Interviewer: The target is the archaeal large ribosomal subunit protein eL30: MMDIGKSLRTAVKTGKVQFGSRQTLKSLKEREAELIILARNCPYNYRKEIEEKSEDVLIYPFDGSGKDLGILCGKPFIISSLSIADEGESDIIDLLSNSKR

The starting design is an 80-residue minibinder: MLSEEEKRRILERLLEALRVGGVPYDREEARKILEAIDGFTPEDADQFLDIVEAPHDSPRSMGMQLLGFVLYVYEENRRR

Predicted starting complex, target first:
């Protein structure tokens, strides 16, 4: 759990990561998302829609606020949810998938 | 290139438009306004509004998050 920060920041730097709940939903509709991370306080309507549309895409529930998730990603703004289409040089998808899938 | 003052003015106008509504918030219309900002992609507009809709402790806290995002977009545009 604590080590996901470095892996996540590497994915943000070297991969394809979309920030925001609307962008996450778009990534799901386009079938680009490989992994989704949801902050604990992601607004209910977005959380519910993301969960309904995710099918077999792994959703990792982040045990922190959107403010905490933004900090973890190295961003100066709140991130209520994000999707990863390409892990880049990171091992984030494998790291979080070994707990599931 | 937008100056810091121009970015602040645009942000204030958008926040005022969102608050002054008093009527149902139209996210699609707000997104069109944000996409008109020089340097904002459609993804930037959506993320801006996701921040507006996120839980915040106060209007000032929300303002700081939005400012942080606008500055982030500005720096990303400089890097291309």
């Amino acid at each position: 759990m604590m080590d996901i920060g470095k892996s996540l920041r590497t994915a943000v730097k070297t991969g394809k990561v979309q920030f925001g709940s609307r962008q996450t939903l778009k990534s799901l509709k386009e079938r680009e998302a490989e992994l989704i991370i949801l902050a604990r306080n992601c607004p209910y309507n977005y959380r519910k829609e993301i969960e309904e549309k995710s099918e077999d895409v792994l959703i990792y529930p982040f045990d922190g606020s959107g403010k905490d998730l933004g900090i973890l990603c190295g961003k100066p703004f709140i991130i209520s949810s994000l999707s990863i289409a390409d892990e880049g040089e990171s091992d984030i998808i494998d790291l979080l998938s070994n707990s599931k899938r | 290139m937008l100056s810091e003052e121009e970015k602040r003015r645009i942000l204030e106008r958008l926040l005022e438009a969102l608050r002054v509504g008093g009527v149902p918030y139209d996210r699609e219309e707000a997104r069109k306004i944000l996409e008109a900002i020089d340097g904002f992609t459609p993804e930037d507009a959506d993320q801006f509004l996701d921040i507006v809709e996120a839980p915040h402790d106060s209007p000032r806290s929300m303002g700081m998050q939005l400012l942080g995002f606008v500055l982030y977009v500005y720096e990303e545009n400089r890097r291309r």

Where do they meet?

Designer: Binder helices 3 and 4 and the loop between them cover the site. The target offers a polar stretch at S21, R22 and Q23, a largely hydrophobic loop through P76, F77 and I78, and a patch around N41, P43 and Y46. All structures and binding effects here are computed, not measured. I mark target residues as such; all others are the binder's.

Interviewer: What comes of D to Y at position 50 with F to V at position 69?

Designer: D50 hydrogen-bonds to the backbone of target S21 and R22, and F69 rests against target F77. Predicted affinity decreases. The binder can't be placed reliably. Tyrosine may fit the backbone poorly, or valine may fall short of the target's ring.

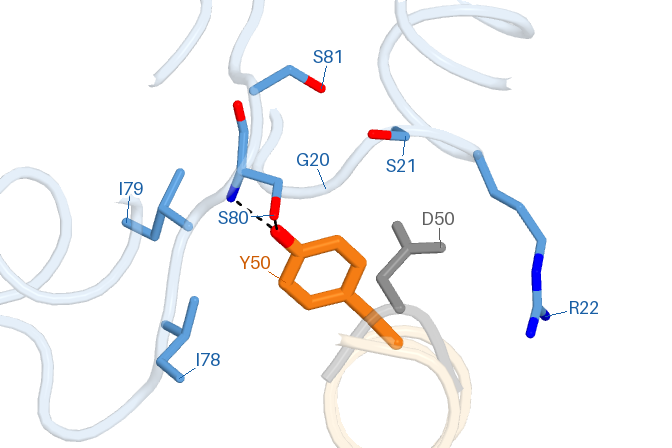
D to Y at position 50 near target G20, S21 and R22, with the old side chain gray, the new one orange and the target blue. Here and below, any dashes link polar atoms that lie close in one sampled model; the text goes by what most predictions agree on, which may be fewer bonds.

Interviewer: And E to A at position 43?

Designer: E43 lies against target Q23. The edit is predicted to be neutral. Alanine only grazes that residue, so the contact probably contributes little.

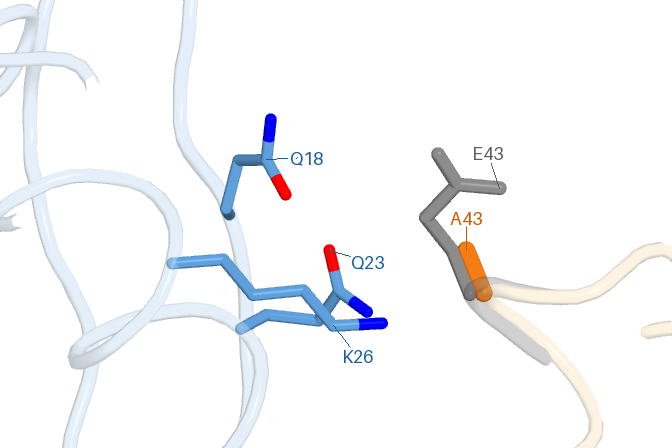
E to A at position 43, beside target Q23 and K26.

Interviewer: How about E to W at position 53 with F to M at position 69?

Designer: E53 hydrogen-bonds to target Y46, while F69 meets target F77. This design scores below the parent sequence. Its placement is uncertain, and losing either the polar bond or the aromatic contact could be responsible.

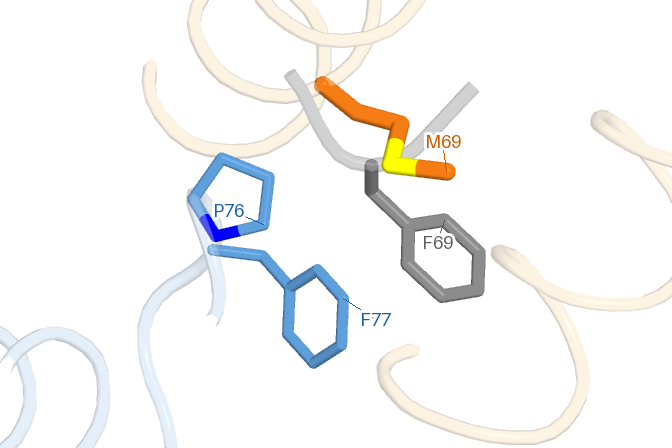
F to M at position 69, beside target P76 and F77.

Interviewer: What does Y to F at position 72 do?

Designer: Y72 lies along target K75, P76 and F77. Computed binding goes down, and no dependable arrangement emerges. The hydroxyl seems to matter, though tyrosine's contacts don't show why.

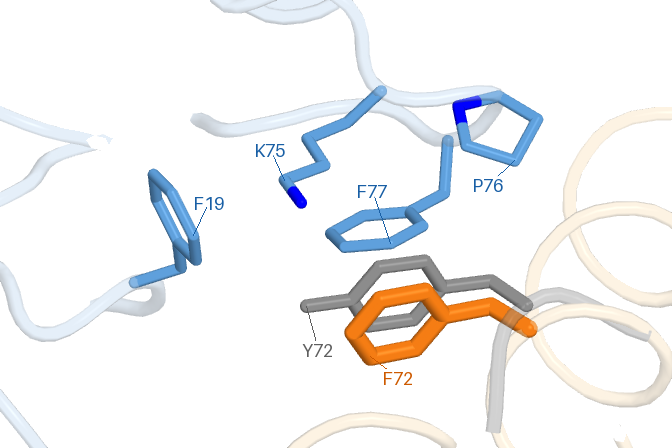
Y to F at position 72, with target K75, P76 and F77.

Interviewer: And D to A at position 50 with I to V at position 51?

Designer: D50 holds the target backbone, and I51 touches target F77. The pair ranks lower, with no clear binding mode. Alanine cannot make side-chain hydrogen bonds and valine has less reach, so either may contribute.

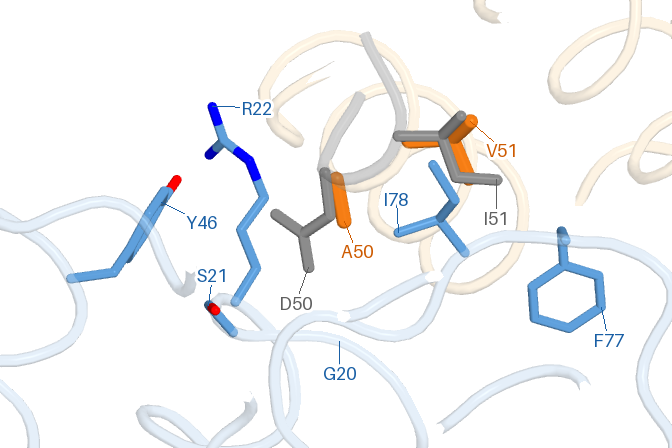
D to A at position 50 and I to V at position 51, near target S21, R22 and F77.

Interviewer: What about I to R at position 51 with G to A at position 68?

Designer: I51 contacts target F77, and G68 just brushes target P76. Predicted affinity is about unchanged, so the parent sequence stays. A68 remains marginal, while R51 keeps the ring contact and bonds to the backbone of target I78. Salt bridges form to target R22, but Q47 loses its backbone bonds, so gains and losses may cancel.

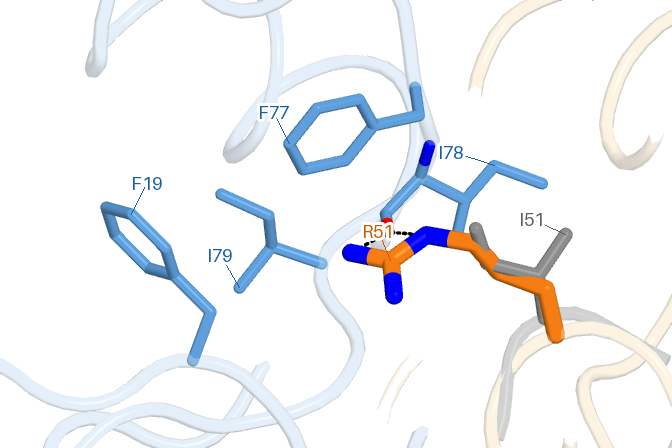
I to R at position 51, near target F77 and I78.

Interviewer: How does R to H at position 27 fare with A to R at position 54?

Designer: R27 sits near target R22, a like charge, and A54 skims target P43, I78 and S80. Computed binding goes down. There is no trustworthy placement to inspect, but arginine at 54 may be too large, outweighing any relief of repulsion.

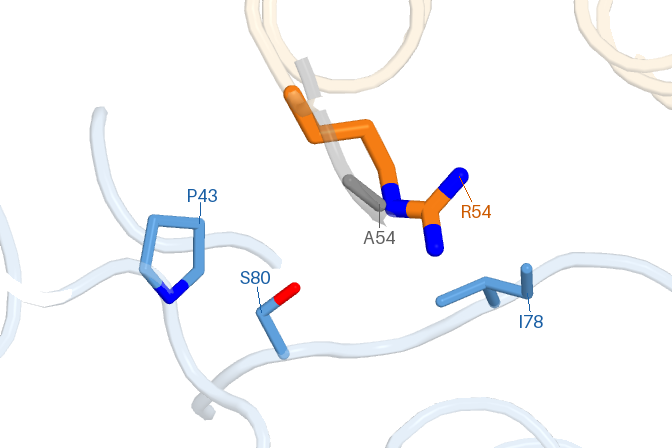
A to R at position 54, among target P43, I78 and S80.

Interviewer: What happens with Q to W at position 65?

Designer: Q65 touches target I78 and hydrogen-bonds to its backbone. The edit is predicted to be deleterious, leaving the complex poorly defined. Tryptophan is probably too bulky to preserve that bond.

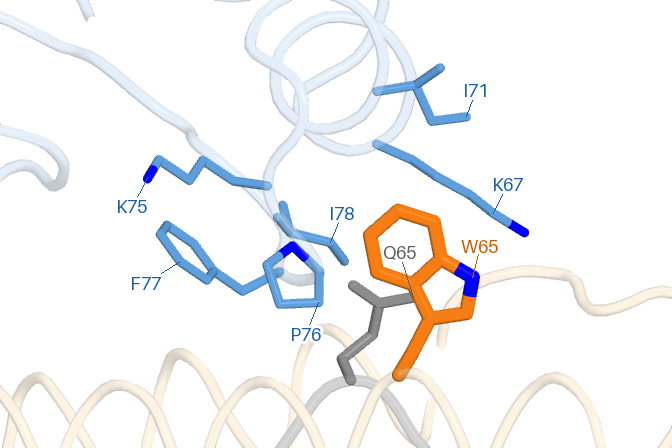
Q to W at position 65, near target K67, F77 and I78.

Interviewer: And Q to H at position 65?

Designer: The same glutamine contacts with target I78 are at stake. Predicted affinity increases, and this becomes the parent sequence. Histidine keeps those contacts and also meets target F77, suggesting that a compact hydrogen-bonding side chain fits. Elsewhere, E43 gains a salt bridge to target K26 while D46 and Q47 lose contacts, so the source of the gain is uncertain.

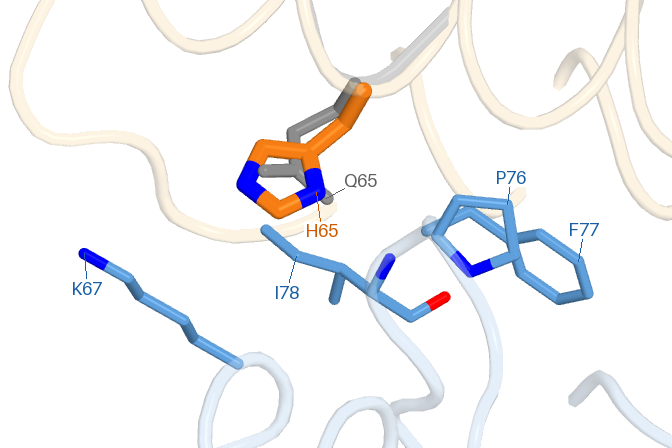
Q to H at position 65, beside target F77 and I78.

Interviewer: What does M to R at position 64 do?

Designer: M64 has no lasting contact with the target. The design scores far above the parent sequence and replaces it. R64 has no lasting contact either, so the effect is presumably indirect. Target R22 gains a salt bridge with D50 and contact with L49, and loses its like-charged neighbour R27. D46 regains a hydrogen bond to target Q23, while R27 gives up one to target Y46. Better charge pairing may explain the gain.

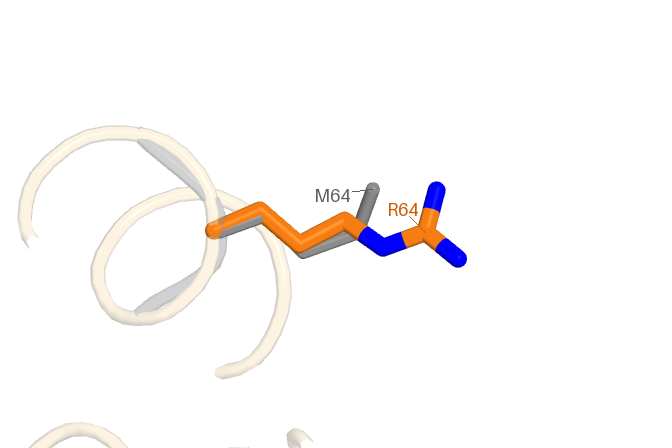
M to R at position 64, with no target residue close enough to draw.

Interviewer: How about E to Q at position 53 with H to F at position 56?

Designer: E53 now forms a salt bridge with target R22 besides bonding to target Y46, and H56 touches target I78. The design ranks lower. Q53 keeps the hydrogen bond but loses the bridge. F56 meets target K67 and I78, and D57 pairs with that lysine. The lost charge may outweigh these additions, though neither edit is isolated.

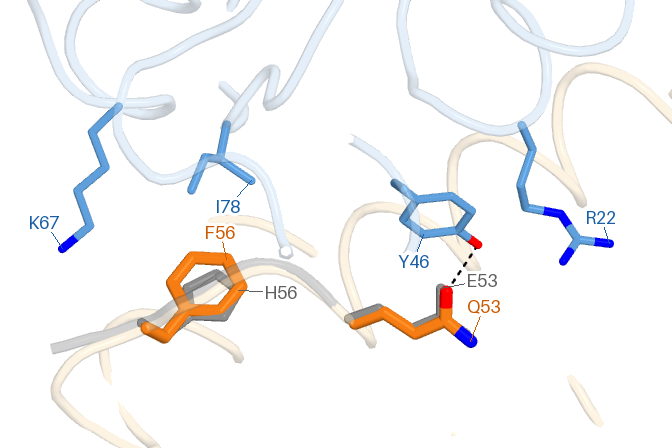
E to Q at position 53 and H to F at position 56, with target R22, Y46, K67 and I78.

Interviewer: And D to E at position 50 with H to A at position 65?

Designer: D50 bonds to the backbone of target S21 and R22 and pairs with that arginine's charge. H65 engages target F77 and I78. Predicted affinity decreases sharply. E50 keeps the backbone bonds and adds one to target S21, but loses the salt bridge. A65 still touches target I78, without the hydrogen bond or ring contact. Either a longer acid or the missing polar group could be costly.

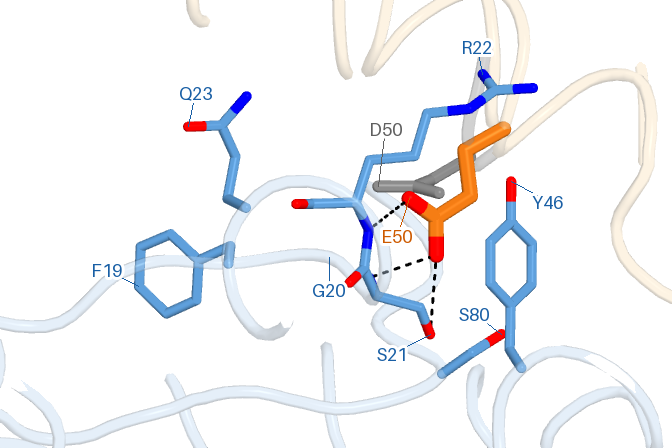
D to E at position 50, beside target G20, S21 and R22.

Interviewer: What comes of D to E at position 38?

Designer: D38, in helix 2, makes no persistent target contact. Computed binding holds level, and the edit isn't kept. Glutamate makes none either and carries the same charge, which probably explains it.

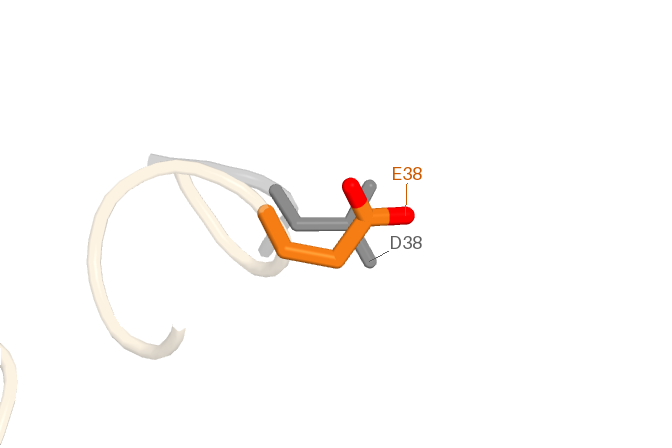
D to E at position 38, with no target residue in range.

Interviewer: And P to N at position 55?

Designer: P55, in the loop, nestles against target N41 and P43. This design scores far below the parent sequence. Asparagine merely grazes target I78, H56 loses that residue, and E53 lets go of target R22 and Y46. Proline's rigid ring may position its neighbours.

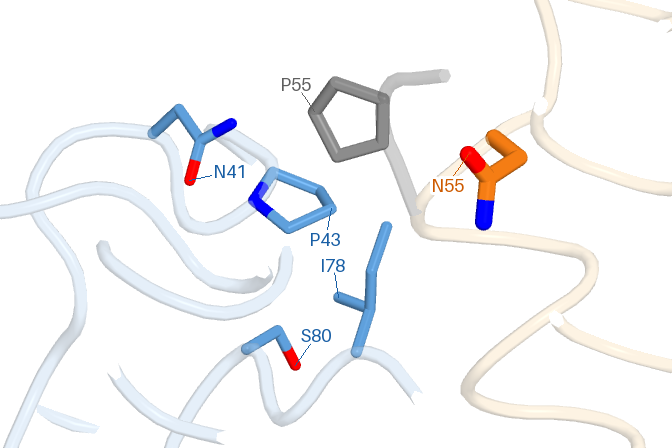
P to N at position 55, near target N41, P43 and I78.

Interviewer: What about D to S at position 26?

Designer: D26 is a loop residue without a stable target partner. The edit is predicted to be neutral and is left behind. Serine finds no partner either, so this charge seems dispensable.

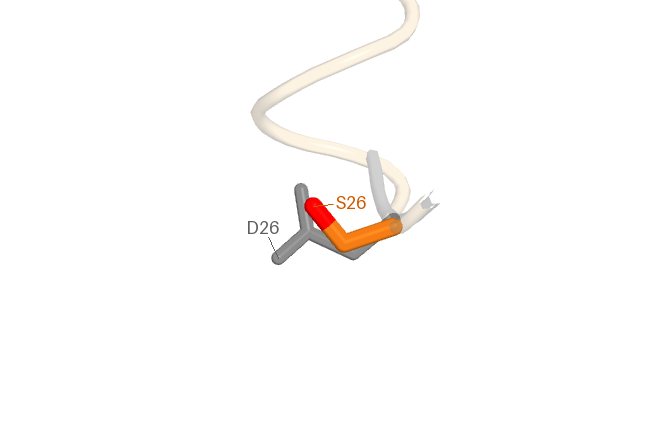
D to S at position 26, with no target residue nearby.

Interviewer: How does E to D at position 12 fare with Q to V at position 47?

Designer: E12, in helix 1, has no regular target contact, and Q47 now just leans on target F19. Computed binding goes up, and both edits enter the parent sequence. D12 stays off the interface, while V47 meets target F77. A hydrophobic side chain plausibly suits that ring, but the credit can't be separated.

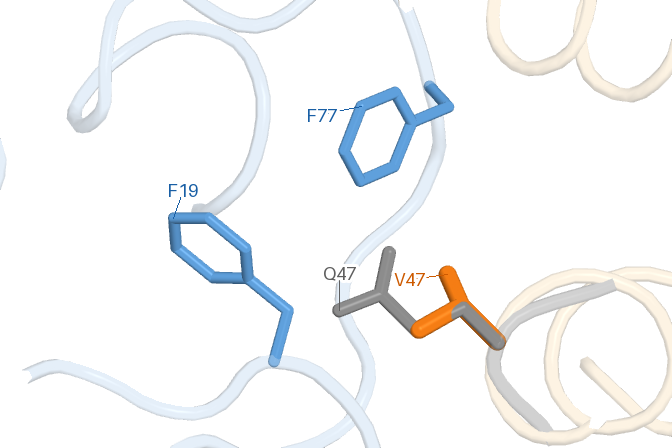
Q to V at position 47, with target F19 and F77.

Interviewer: What does H to N at position 65 do?

Designer: H65 touches target F77 and I78 and bonds to the latter's backbone. The design ranks about the same, so histidine stays. Asparagine keeps only the interactions with target I78, suggesting that a well-placed hydrogen bond matters more than the ring contact.

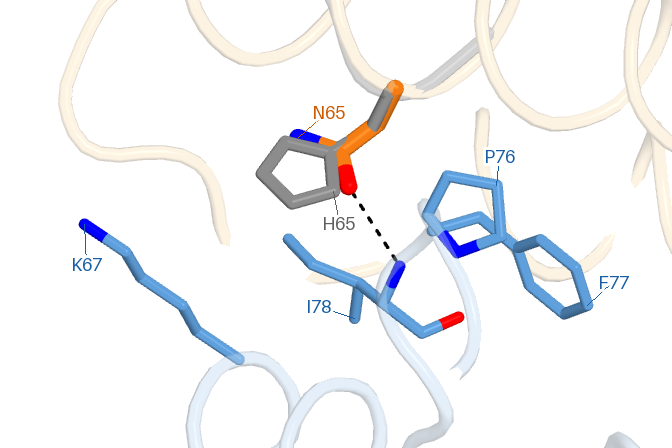
H to N at position 65, beside target F77 and I78.

Interviewer: And P to V at position 55?

Designer: Again, proline sits against target N41 and P43. Predicted affinity decreases steeply. Valine contacts target I78 instead, and H56 loses its contact there. Hydrophobicity apparently cannot replace proline's shape.

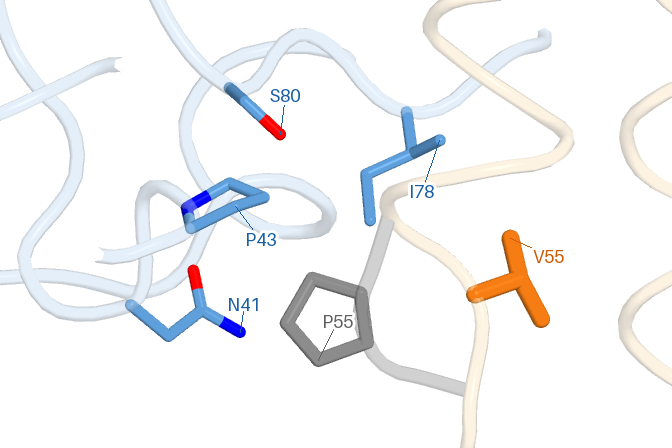
P to V at position 55, near target N41, P43 and I78.

Interviewer: Which design ranks highest overall?

Designer: It carries E to D at position 12, Q to V at position 47, M to R at position 64 and Q to H at position 65. It scores far above the start, with a confidently predicted interface: MLSEEEKRRILDRLLEALRVGGVPYDREEARKILEAIDGFTPEDADVFLDIVEAPHDSPRSMGRHLLGFVLYVYEENRRR

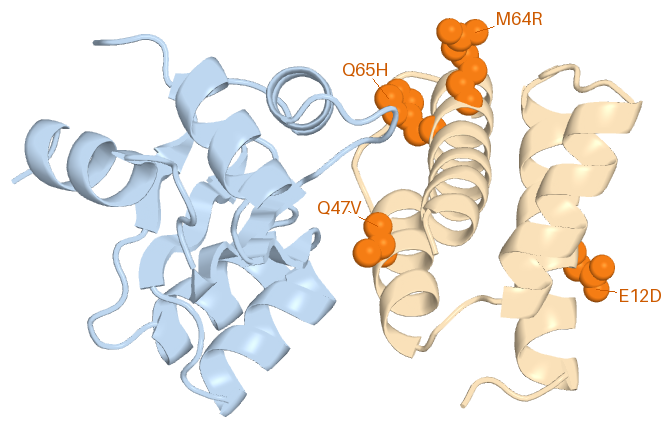
The final complex, with the target pale blue, the binder pale orange and the changed side chains as orange spheres.

Interviewer: So what does this target want from a binder?

Designer: The predictions favor acids around target R22: aspartate at 50, which also bonds to the backbone, and glutamate at 53, which also reaches target Y46. L49 lies against the same arginine, and D46 engages target Q23 and K26. Arginine at 64 is favored too, apparently indirectly.

Around target F77, they favor hydrophobic and aromatic side chains: V47, I51, F69 and Y72. Position 65 suits a compact hydrogen-bond partner for the backbone of target I78, either histidine or asparagine, and position 55 calls for proline.

They argue against replacing that proline, removing the hydroxyl at 72 or putting tryptophan at 65. Changing the acids at 50 and 53 also looks unfavorable, though that evidence comes only from paired edits.